Editing an antibody Fv against a Tox-MPTase2 domain-containing protein

The starting design is an antibody Fv that sits across a helical face and a neighbouring strand of its target, a bacterial Tox-MPTase2 domain-containing protein.

Target sequence: MSSTLSHESFHTQIRGKSREEEIQVIMRQMQAPEFKKTTDTFREGTAGYLQEELQKLYKENNRIFNKYIGKASELLKANGVNSVPIYLNGGNEIQF

Starting design: VH: EVQLQQSGPELVRPGASMKISCKASGYVFEVIIWNWVKQSHGKNLEWIGLIYDDDVARSYNQKFKGKATLTVDKSSSTAYMELLSLTSEDSAVYYCARDDMTEDTDEERTYWGQGTTLTVSS VL: QAVVTQESALTTSPGETVTLTCRSSTGAVSTNSDANWVQEKPDHLFTGLIGGTTNIQPGVPARFSGSLIGDKAALTITGAQTEDEAIYFCALGYQMLGVFGGGTKLTVL

The predicted pose of the binder on its target:
Amino acid sequence: MSSTLSHESFHTQIRGKSREEEIQVIMRQMQAPEFKKTTDTFREGTAGYLQEELQKLYKENNRIFNKYIGKASELLKANGVNSVPIYLNGGNEIQF
Amino acid sequence: EVQLQQSGPELVRPGASMKISCKASGYVFEVIIWNWVKQSHGKNLEWIGLIYDDDVARSYNQKFKGKATLTVDKSSSTAYMELLSLTSEDSAVYYCARDDMTEDTDEERTYWGQGTTLTVSS
Amino acid sequence: QAVVTQESALTTSPGETVTLTCRSSTGAVSTNSDANWVQEKPDHLFTGLIGGTTNIQPGVPARFSGSLIGDKAALTITGAQTEDEAIYFCALGYQMLGVFGGGTKLTVL
Repeated sequence: MSSTLSHESFHTQIRGKSREEEIQVIMRQMQAPEFKKTTDTFREGTAGYLQEELQKLYKENNRIFNKYIGKASELLKANGVNSVPIYLNGGNEIQF
Repeated sequence: EVQLQQSGPELVRPGASMKISCKASGYVFEVIIWNWVKQSHGKNLEWIGLIYDDDVARSYNQKFKGKATLTVDKSSSTAYMELLSLTSEDSAVYYCARDDMTEDTDEERTYWGQGTTLTVSS
Repeated sequence: QAVVTQESALTTSPGETVTLTCRSSTGAVSTNSDANWVQEKPDHLFTGLIGGTTNIQPGVPARFSGSLIGDKAALTITGAQTEDEAIYFCALGYQMLGVFGGGTKLTVL
């Protein structure tokens, strides 16, 4: 039971991994020195995109979400985004 | 192995505020999430909220917005929860519970403090 | 208002396999739910057992496992021992952030 079940779990696609990869790329772009040289509109749009991807990641796999929200909140806040809405009954959010 | 030590039991008057501390010792992890939990009479557990170790990102159970405020002092590995405008309904045992993860693995470890008994008396 | 439901009490014997369940009032517990299992022993001693529905935490005896069974999250103890007598809570995180069940008192006789 244990080894066969573990093998099947290992082969199961983990929800949120492709979203995690996209978030990693966005965060890497936002940390690059060149990012500070872009327009305000571009930086705000990039932060908005990161926020949307984080919302989706929370729904897909909140354990993976938890790995990134700390670092991501700093990037978001620096670019005018102060929360990530998470859709639990009543519209909760991660505030920063 | 991480250990969580909470501040001692408190007896307070209605209307007061109080702050509970939770100090971690042991191995330092890269990703740390501090949770706070209330255990009322009759054993029920309620999640109060969480705060990430960066002292920036946090989330509260709607029931506890305006009642609880969470902060972290990363340099001392200590999380705090302040409870405001205390009433007898706030009498309970309060726990911190910390989720630790490394960035290189999907391993997660959860540590619990010993609890802090709060008694609000008239 | 979401409610998380657990058996109030279960009785087993040393060496037997027992399964505790955790059900959501809002629907089936799915693979994208973050079910966590916590053990409470006397004097308010809490120990995390399972996170992410299936992930046994380091240091937890191998007889503990987490799974989905039908529409519920499940904690299985394979070969229960007398020291497993405790209260077991589940909490669901995904659409149920911070909602604990009422706990299952497990008696091992």

Numbering runs sequentially along each chain, without an antibody numbering scheme. On the helical face, VH I33, Y52 and M101 gather around target N66, while VH E103, D106 and E108 form salt bridges with target K71, K67 and R63. VH R58 and S59 follow the target strand from E93 to Q95, and VL Y94 rests against target Y58 and K59. All structures and binding changes here are computed predictions, not measurements.

1. Q: VH Y52 hydrogen-bonds to target N66 and lies against N66 and I69. With VH Y52->K, is the variant predicted to hold on as well as the starting design? A: No, far less well, and the starting design remains the current lead. The variant cannot be placed reliably on the target. A flexible, charged lysine is probably a poor substitute for a broad ring lying on the helix.

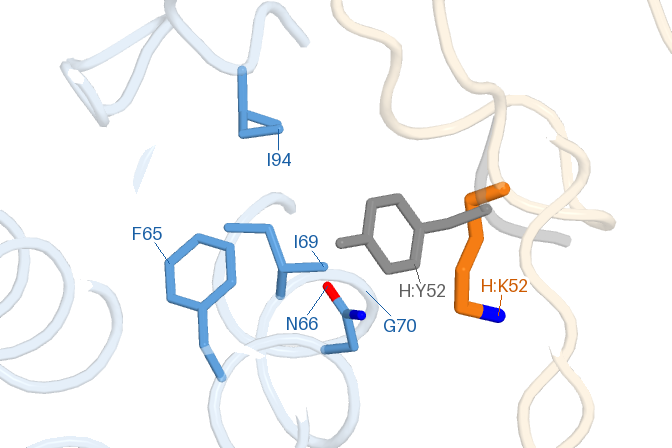
VH Y52->K near target N66, I69 and I94, with the old side chain gray, the new one orange and target residues blue. The close-ups each come from a single predicted structure, whose polar contacts are dashed; only those that persist from model to model count as bonds in the text.

2. Q: VH S59 hydrogen-bonds to the backbone of target E93 and touches I94. What does VH S59->Y do to binding? A: It impairs predicted binding and is dropped. The modelled placement is too uncertain to read contacts from, but tyrosine may be too bulky for a position so close to the target's backbone.

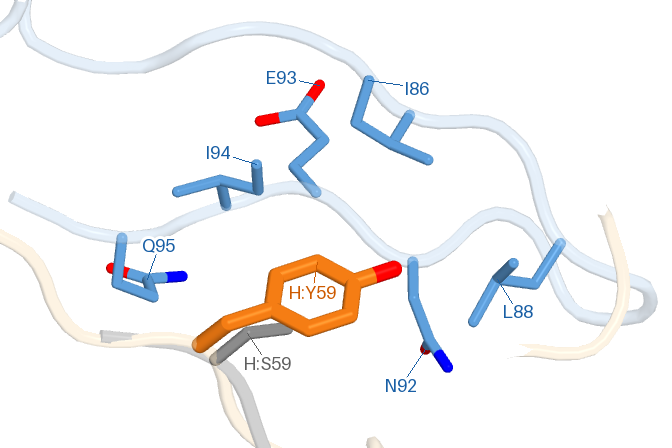
VH S59->Y beside target E93, I94 and Q95.

3. Q: VH D54 hydrogen-bonds to target S73 and sits near target E74, another acid. Is VH D54->N bad news for binding? A: No, good news: predicted binding rises, and this variant becomes the current lead. VH N54 keeps the bond to target S73 and adds one to the backbone of G70. Elsewhere, VH V56 meets target S73, and VL N32 bonds to the target backbone at K59 and N62. The neutral amide likely relieves charge repulsion while supplying a hydrogen-bond donor that aspartate lacks.

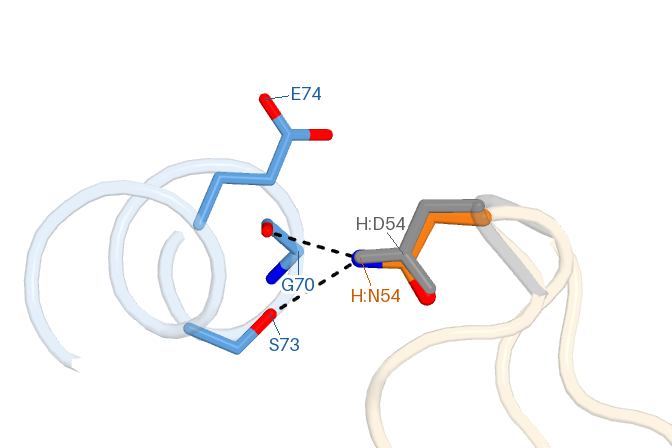
VH D54->N with target G70, S73 and E74.

4. Q: In the current lead, VL D34 only grazes target N62 and R63. Does the VL D34->E variant hold on as well? A: Yes, about as well in the prediction, and the edit is not kept. Glutamate skims the same residues. VH Y52 gains contact with target I94, while VL N32 loses its bonds to the target backbone at K59 and N62. Either length of acid seems acceptable here.

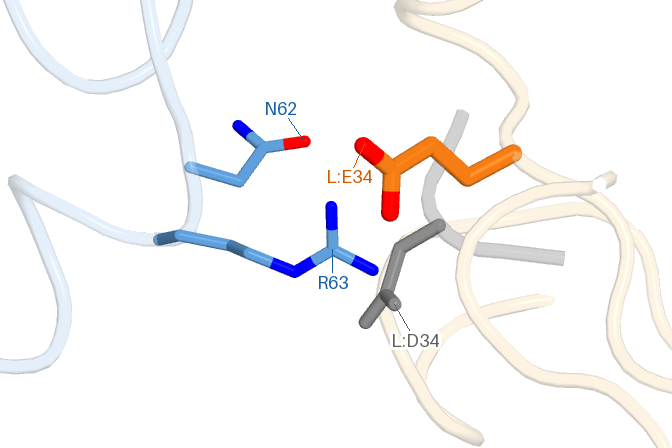
VL D34->E next to target N62 and R63.

5. Q: VH A57 nestles against target F96. How does VH A57->F affect binding? A: It severely impairs predicted binding, so alanine stays. No dependable arrangement of the complex emerges. Pairing aromatic rings can be favorable, but a space that suits a methyl group probably cannot take a phenyl ring.

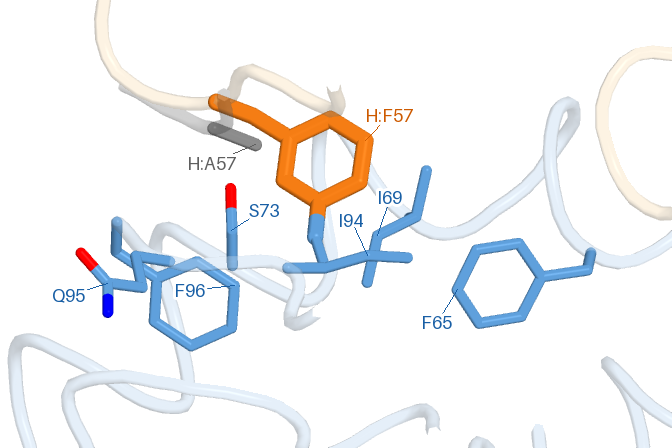
VH A57->F among target I69, S73, I94 and F96.

6. Q: VH A57->Y puts a hydroxyl-bearing ring in place of the same methyl against target F96. Does that spell trouble? A: Yes, predicted binding suffers badly, and the edit is discarded. The variant has no trustworthy placement. A hydroxyl offers hydrogen bonding, but presumably does nothing to ease the crowding.

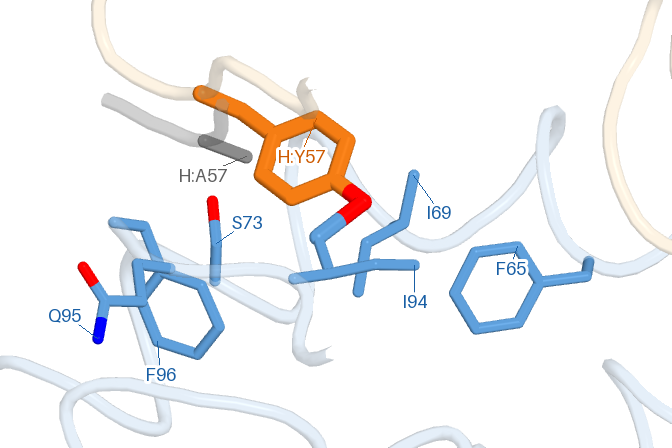
VH A57->Y among target I69, S73, I94 and F96.

7. Q: With VH A57->L, a nonaromatic, greasy side chain replaces the alanine touching target F96. Does this variant hold on as well as the current lead? A: No, its predicted hold is far weaker, and the lead stands. Again the complex is too uncertain to describe. Leucine is more flexible than a ring, yet apparently still too large.

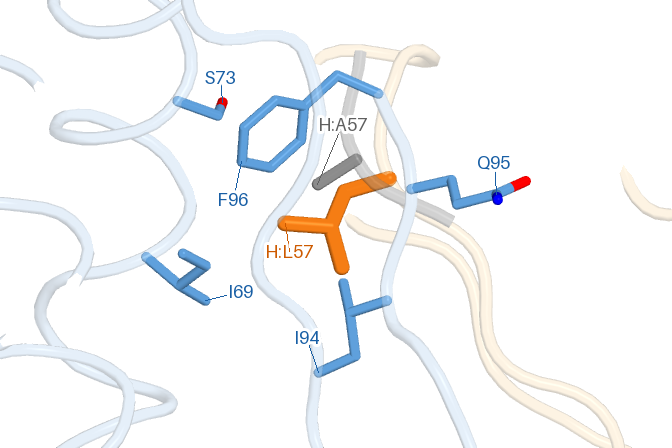
VH A57->L near target I69, I94 and F96.

8. Q: VH A57->V makes a smaller addition to the alanine beside target F96. What does it do to binding? A: It greatly impairs predicted binding and is not kept. Valine touches target I69 instead of F96. VH N54 and V56 lose their contacts with target S73, and VL N32 loses its bond to the backbone of target N62. Even modest branching seems to push the VH loop out of position.

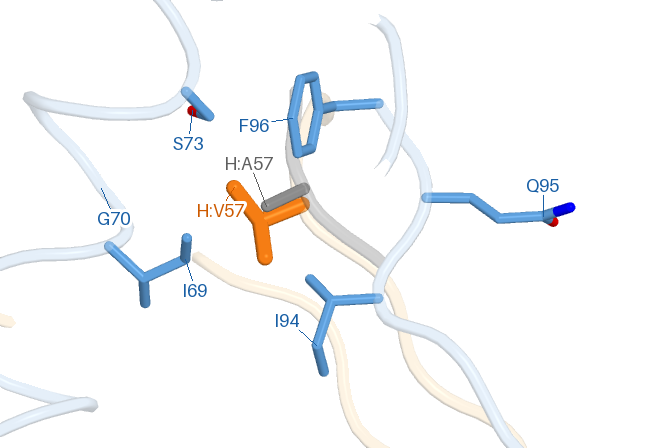
VH A57->V with target I69, S73 and F96.

9. Q: VL N32 hydrogen-bonds to the target backbone at K59, N61 and N62, and its own backbone bonds to target N62. Is VL N32->Q bad news? A: Yes, predicted binding suffers, so asparagine stays. Glutamine makes only glancing contact with target E60 and N62. The amide is the same, but the extra methylene likely carries it past its partners.

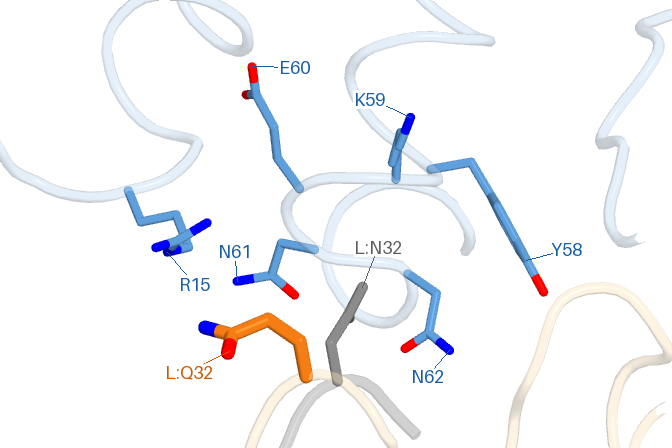
VL N32->Q beside target K59, E60, N61 and N62.

10. Q: VL Q95 leans on target Y87. Does the VL Q95->H variant hold on as well as the current lead? A: Yes, and even better by prediction, so it becomes the current lead, with VH N54 retained. Histidine lies against target L88. VH Y52 gains packing against target N66, VH Y60 meets target Q95, and VH K65 forms a salt bridge with target E93. The compact ring may suit this nonpolar spot and let the whole Fv settle more closely.

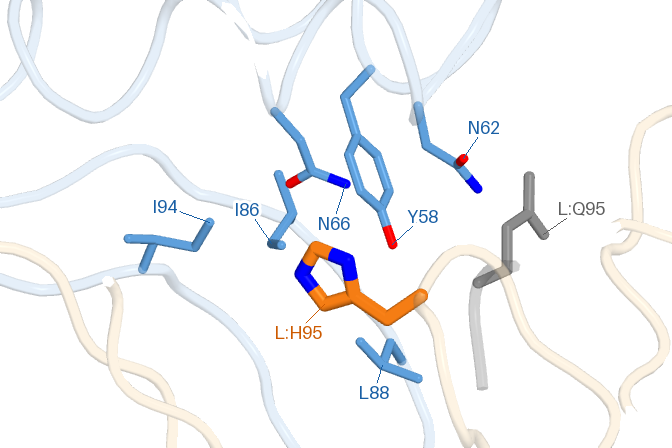
VL Q95->H near target Y58, I86 and L88, with the old binder laid onto the new pose.

11. Q: VH E103 now hydrogen-bonds through its backbone to target K67. What is the effect of VH E103->L? A: It impairs predicted binding and is dropped. Leucine rests on target K67 without that bond. The VL G93 backbone gains a bond to target N62, but VH Y52 loses its packing against target N66, and VH Q62 and K65 lose their links to target G90 and E93. An acid probably better complements this positively charged stretch of helix.

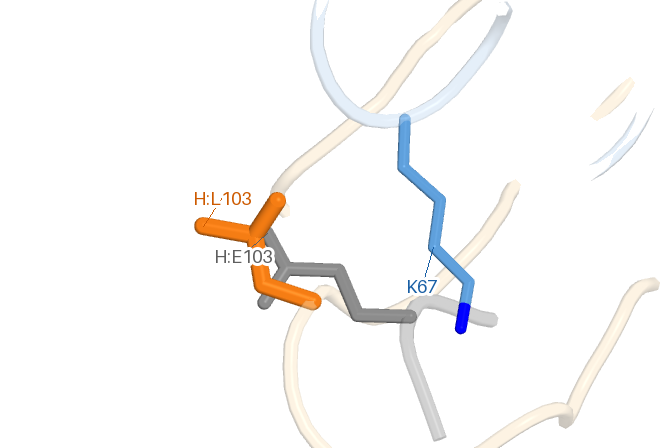
VH E103->L beside target K67.

12. Q: VH T102 has no lasting contact with the target. Is VH T102->S bad news for binding? A: No, the prediction is neutral, and the current lead stays. Serine makes no lasting contact either, though neighbouring VH M101 now touches target R63. Threonine's methyl group appears to matter little.

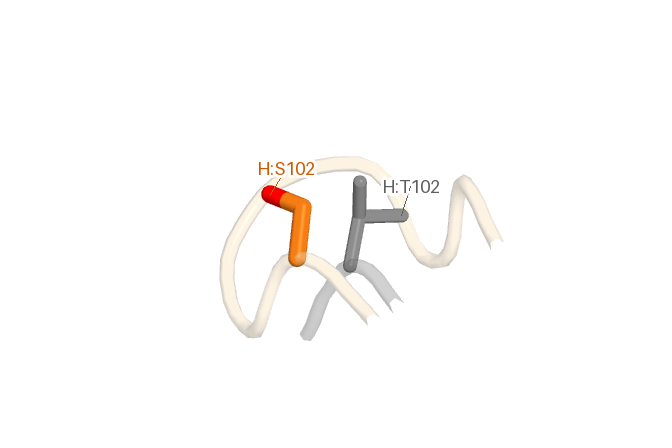
VH T102->S, with no target residue close enough to draw.

13. Q: VH V28 also lacks a consistent target partner. Does the VH V28->S variant hold on as well? A: Yes, its predicted hold is about the same, and the edit is not carried forward. Serine finds no partner. VL N32 gains a bond to the backbone of target Y58, while VH Q62 and K65 let go of target G90 and E93. The position likely tolerates a polar residue because it lies outside the interface.

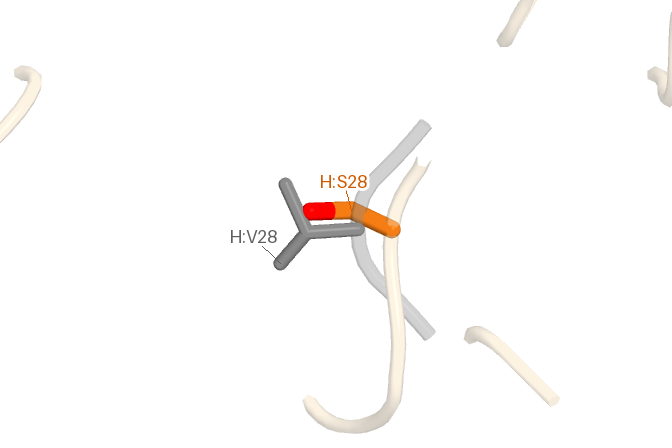
VH V28->S, with no target residue near enough to show.

14. Q: In the current lead, VL D34 hydrogen-bonds to target N62 and forms a salt bridge with R63. What does VL D34->F do to binding? A: It weakens predicted binding, so aspartate stays. The ring lies against target N62 but makes neither polar interaction, and the bridge from VH K65 to target E93 disappears too. Since glutamate is tolerated in the earlier lead, the negative charge is probably what counts.

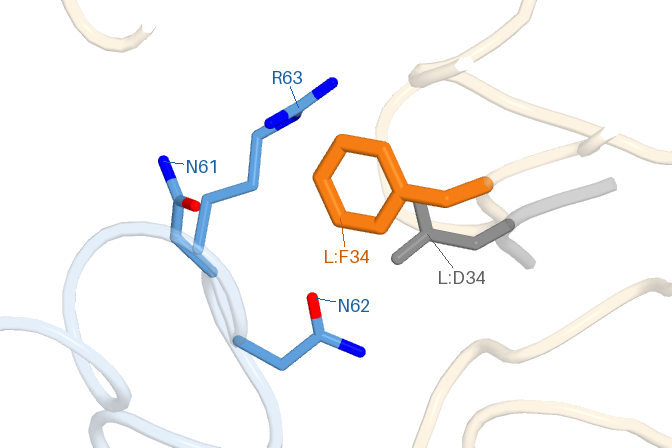
VL D34->F with target N61, N62 and R63.

15. Q: VH I33 presses against target N66. Is trimming it with VH I33->V a problem? A: Yes, predicted binding falls, and the edit is set aside. Valine has no stable contact with the target. VL D34 and G93 gain contacts with target R63 and N62, but VH Y60, Q62 and K65 lose theirs with target Q95, G90 and E93. Isoleucine's extra carbon seems necessary to reach the helix.

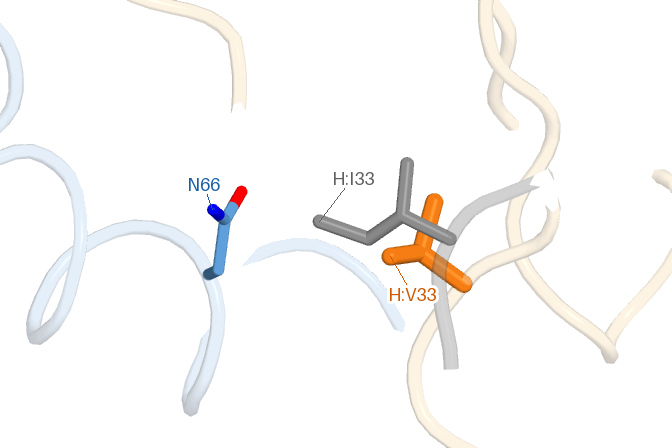
VH I33->V beside target N66.

16. Q: VH Y52 now touches target N66, I69 and I94, still hydrogen-bonding to N66. Does the VH Y52->N variant keep its grip? A: No, the predicted grip is far weaker, and tyrosine stays. No reliable placement is found. Asparagine can hydrogen-bond, but like lysine it lacks the broad ring that apparently spans the gap between helix and strand.

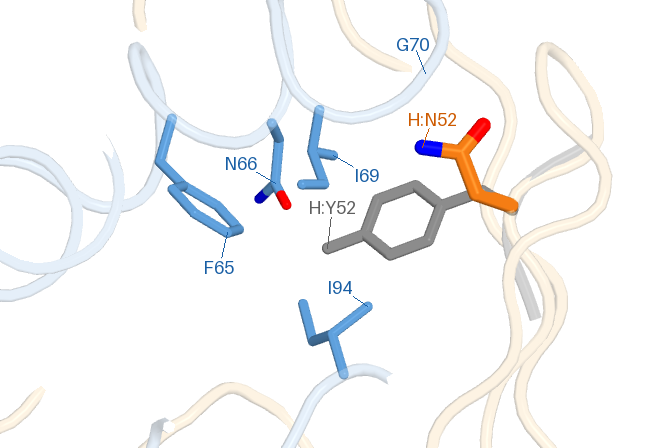
VH Y52->N near target N66, I69 and I94, with the variant laid onto the earlier design's pose.

17. Q: VL V99 sits against target N89. How does VL V99->P change binding? A: It leaves predicted binding essentially unchanged, and the current lead stands. Proline keeps the contact with target N89, although VH K65 loses its salt bridge to target E93. Either compact, nonpolar side chain seems to serve.

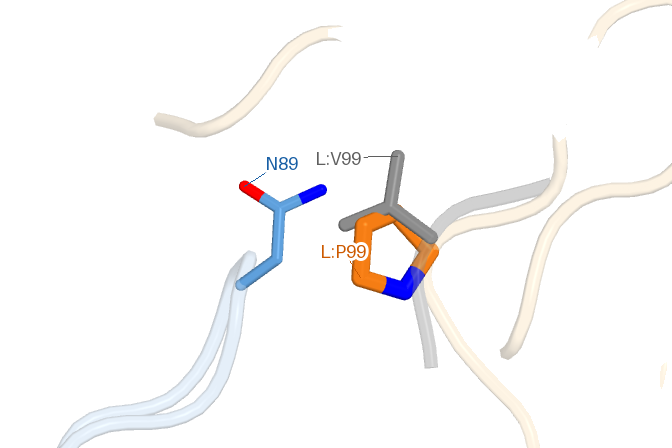
VL V99->P next to target N89.

18. Q: VH A57->S adds a hydroxyl to the methyl group resting on target F96. Is that bad news for binding? A: Yes, predicted binding drops sharply, and the edit is rejected. Serine hydrogen-bonds to target S73 and leaves F96. VH V56, Y60 and Q62 lose their contacts with target S73, Q95 and G90. The site appears to need a side chain that is nonpolar as well as tiny, and a new hydrogen bond does not make up the difference.

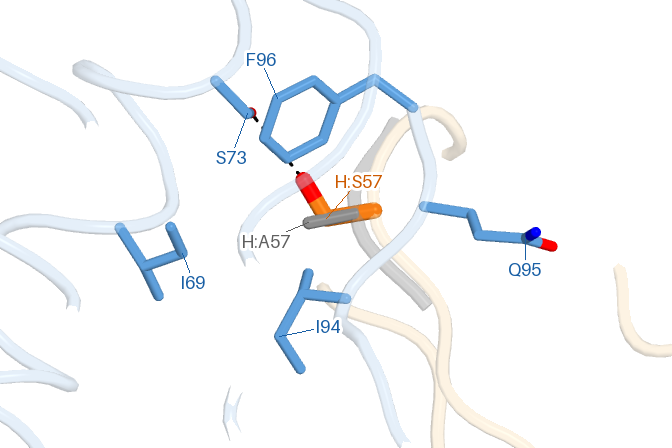
VH A57->S with target I69, S73 and F96.

The best design overall is variant 10, which carries VH D54->N and VL Q95->H. It is predicted to bind far better than the starting design, and its interface is modelled with confidence.

Final design: VH: EVQLQQSGPELVRPGASMKISCKASGYVFEVIIWNWVKQSHGKNLEWIGLIYDNDVARSYNQKFKGKATLTVDKSSSTAYMELLSLTSEDSAVYYCARDDMTEDTDEERTYWGQGTTLTVSS VL: QAVVTQESALTTSPGETVTLTCRSSTGAVSTNSDANWVQEKPDHLFTGLIGGTTNIQPGVPARFSGSLIGDKAALTITGAQTEDEAIYFCALGYHMLGVFGGGTKLTVL

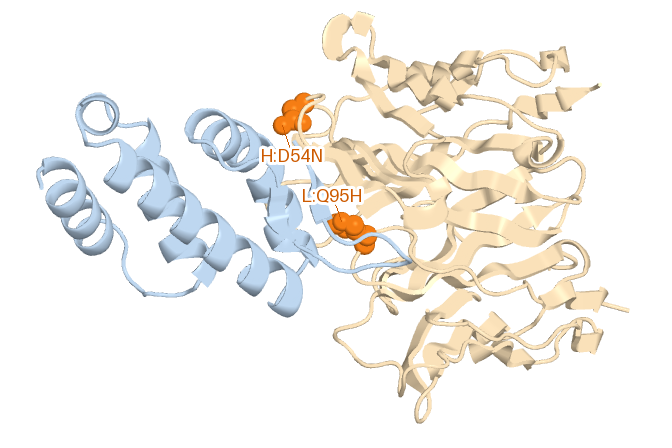
The whole final complex, with the target pale blue, the binder pale orange and the side chains changed by VH D54->N and VL Q95->H as orange spheres.

So what does this target want? The predictions favor a closely fitted VH CDR2 loop between its helix and strand. That means an aromatic VH Y52 across target N66, I69 and I94, a tiny nonpolar VH A57 against target F96, and a small VH S59 by the backbone of target E93. VH R58 pairs backbone to backbone with target Q95, though no variant tests that position. Near target S73 and E74, a neutral amide at VH 54 is favored over an acid.

Around this core, the predictions favor acids at VL 34 and VH 103 facing target R63 and K67, isoleucine's reach at VH 33, the shorter amide at VL 32, and histidine at VL 95 against target L88. VH 28, VH 102 and VL 99 accept the edits tried without a predicted gain. The things to avoid are added bulk at VH 57 or 59, polarity at VH 57, loss of the ring at VH 52, and greasy replacements for the acids that face the target's basic residues.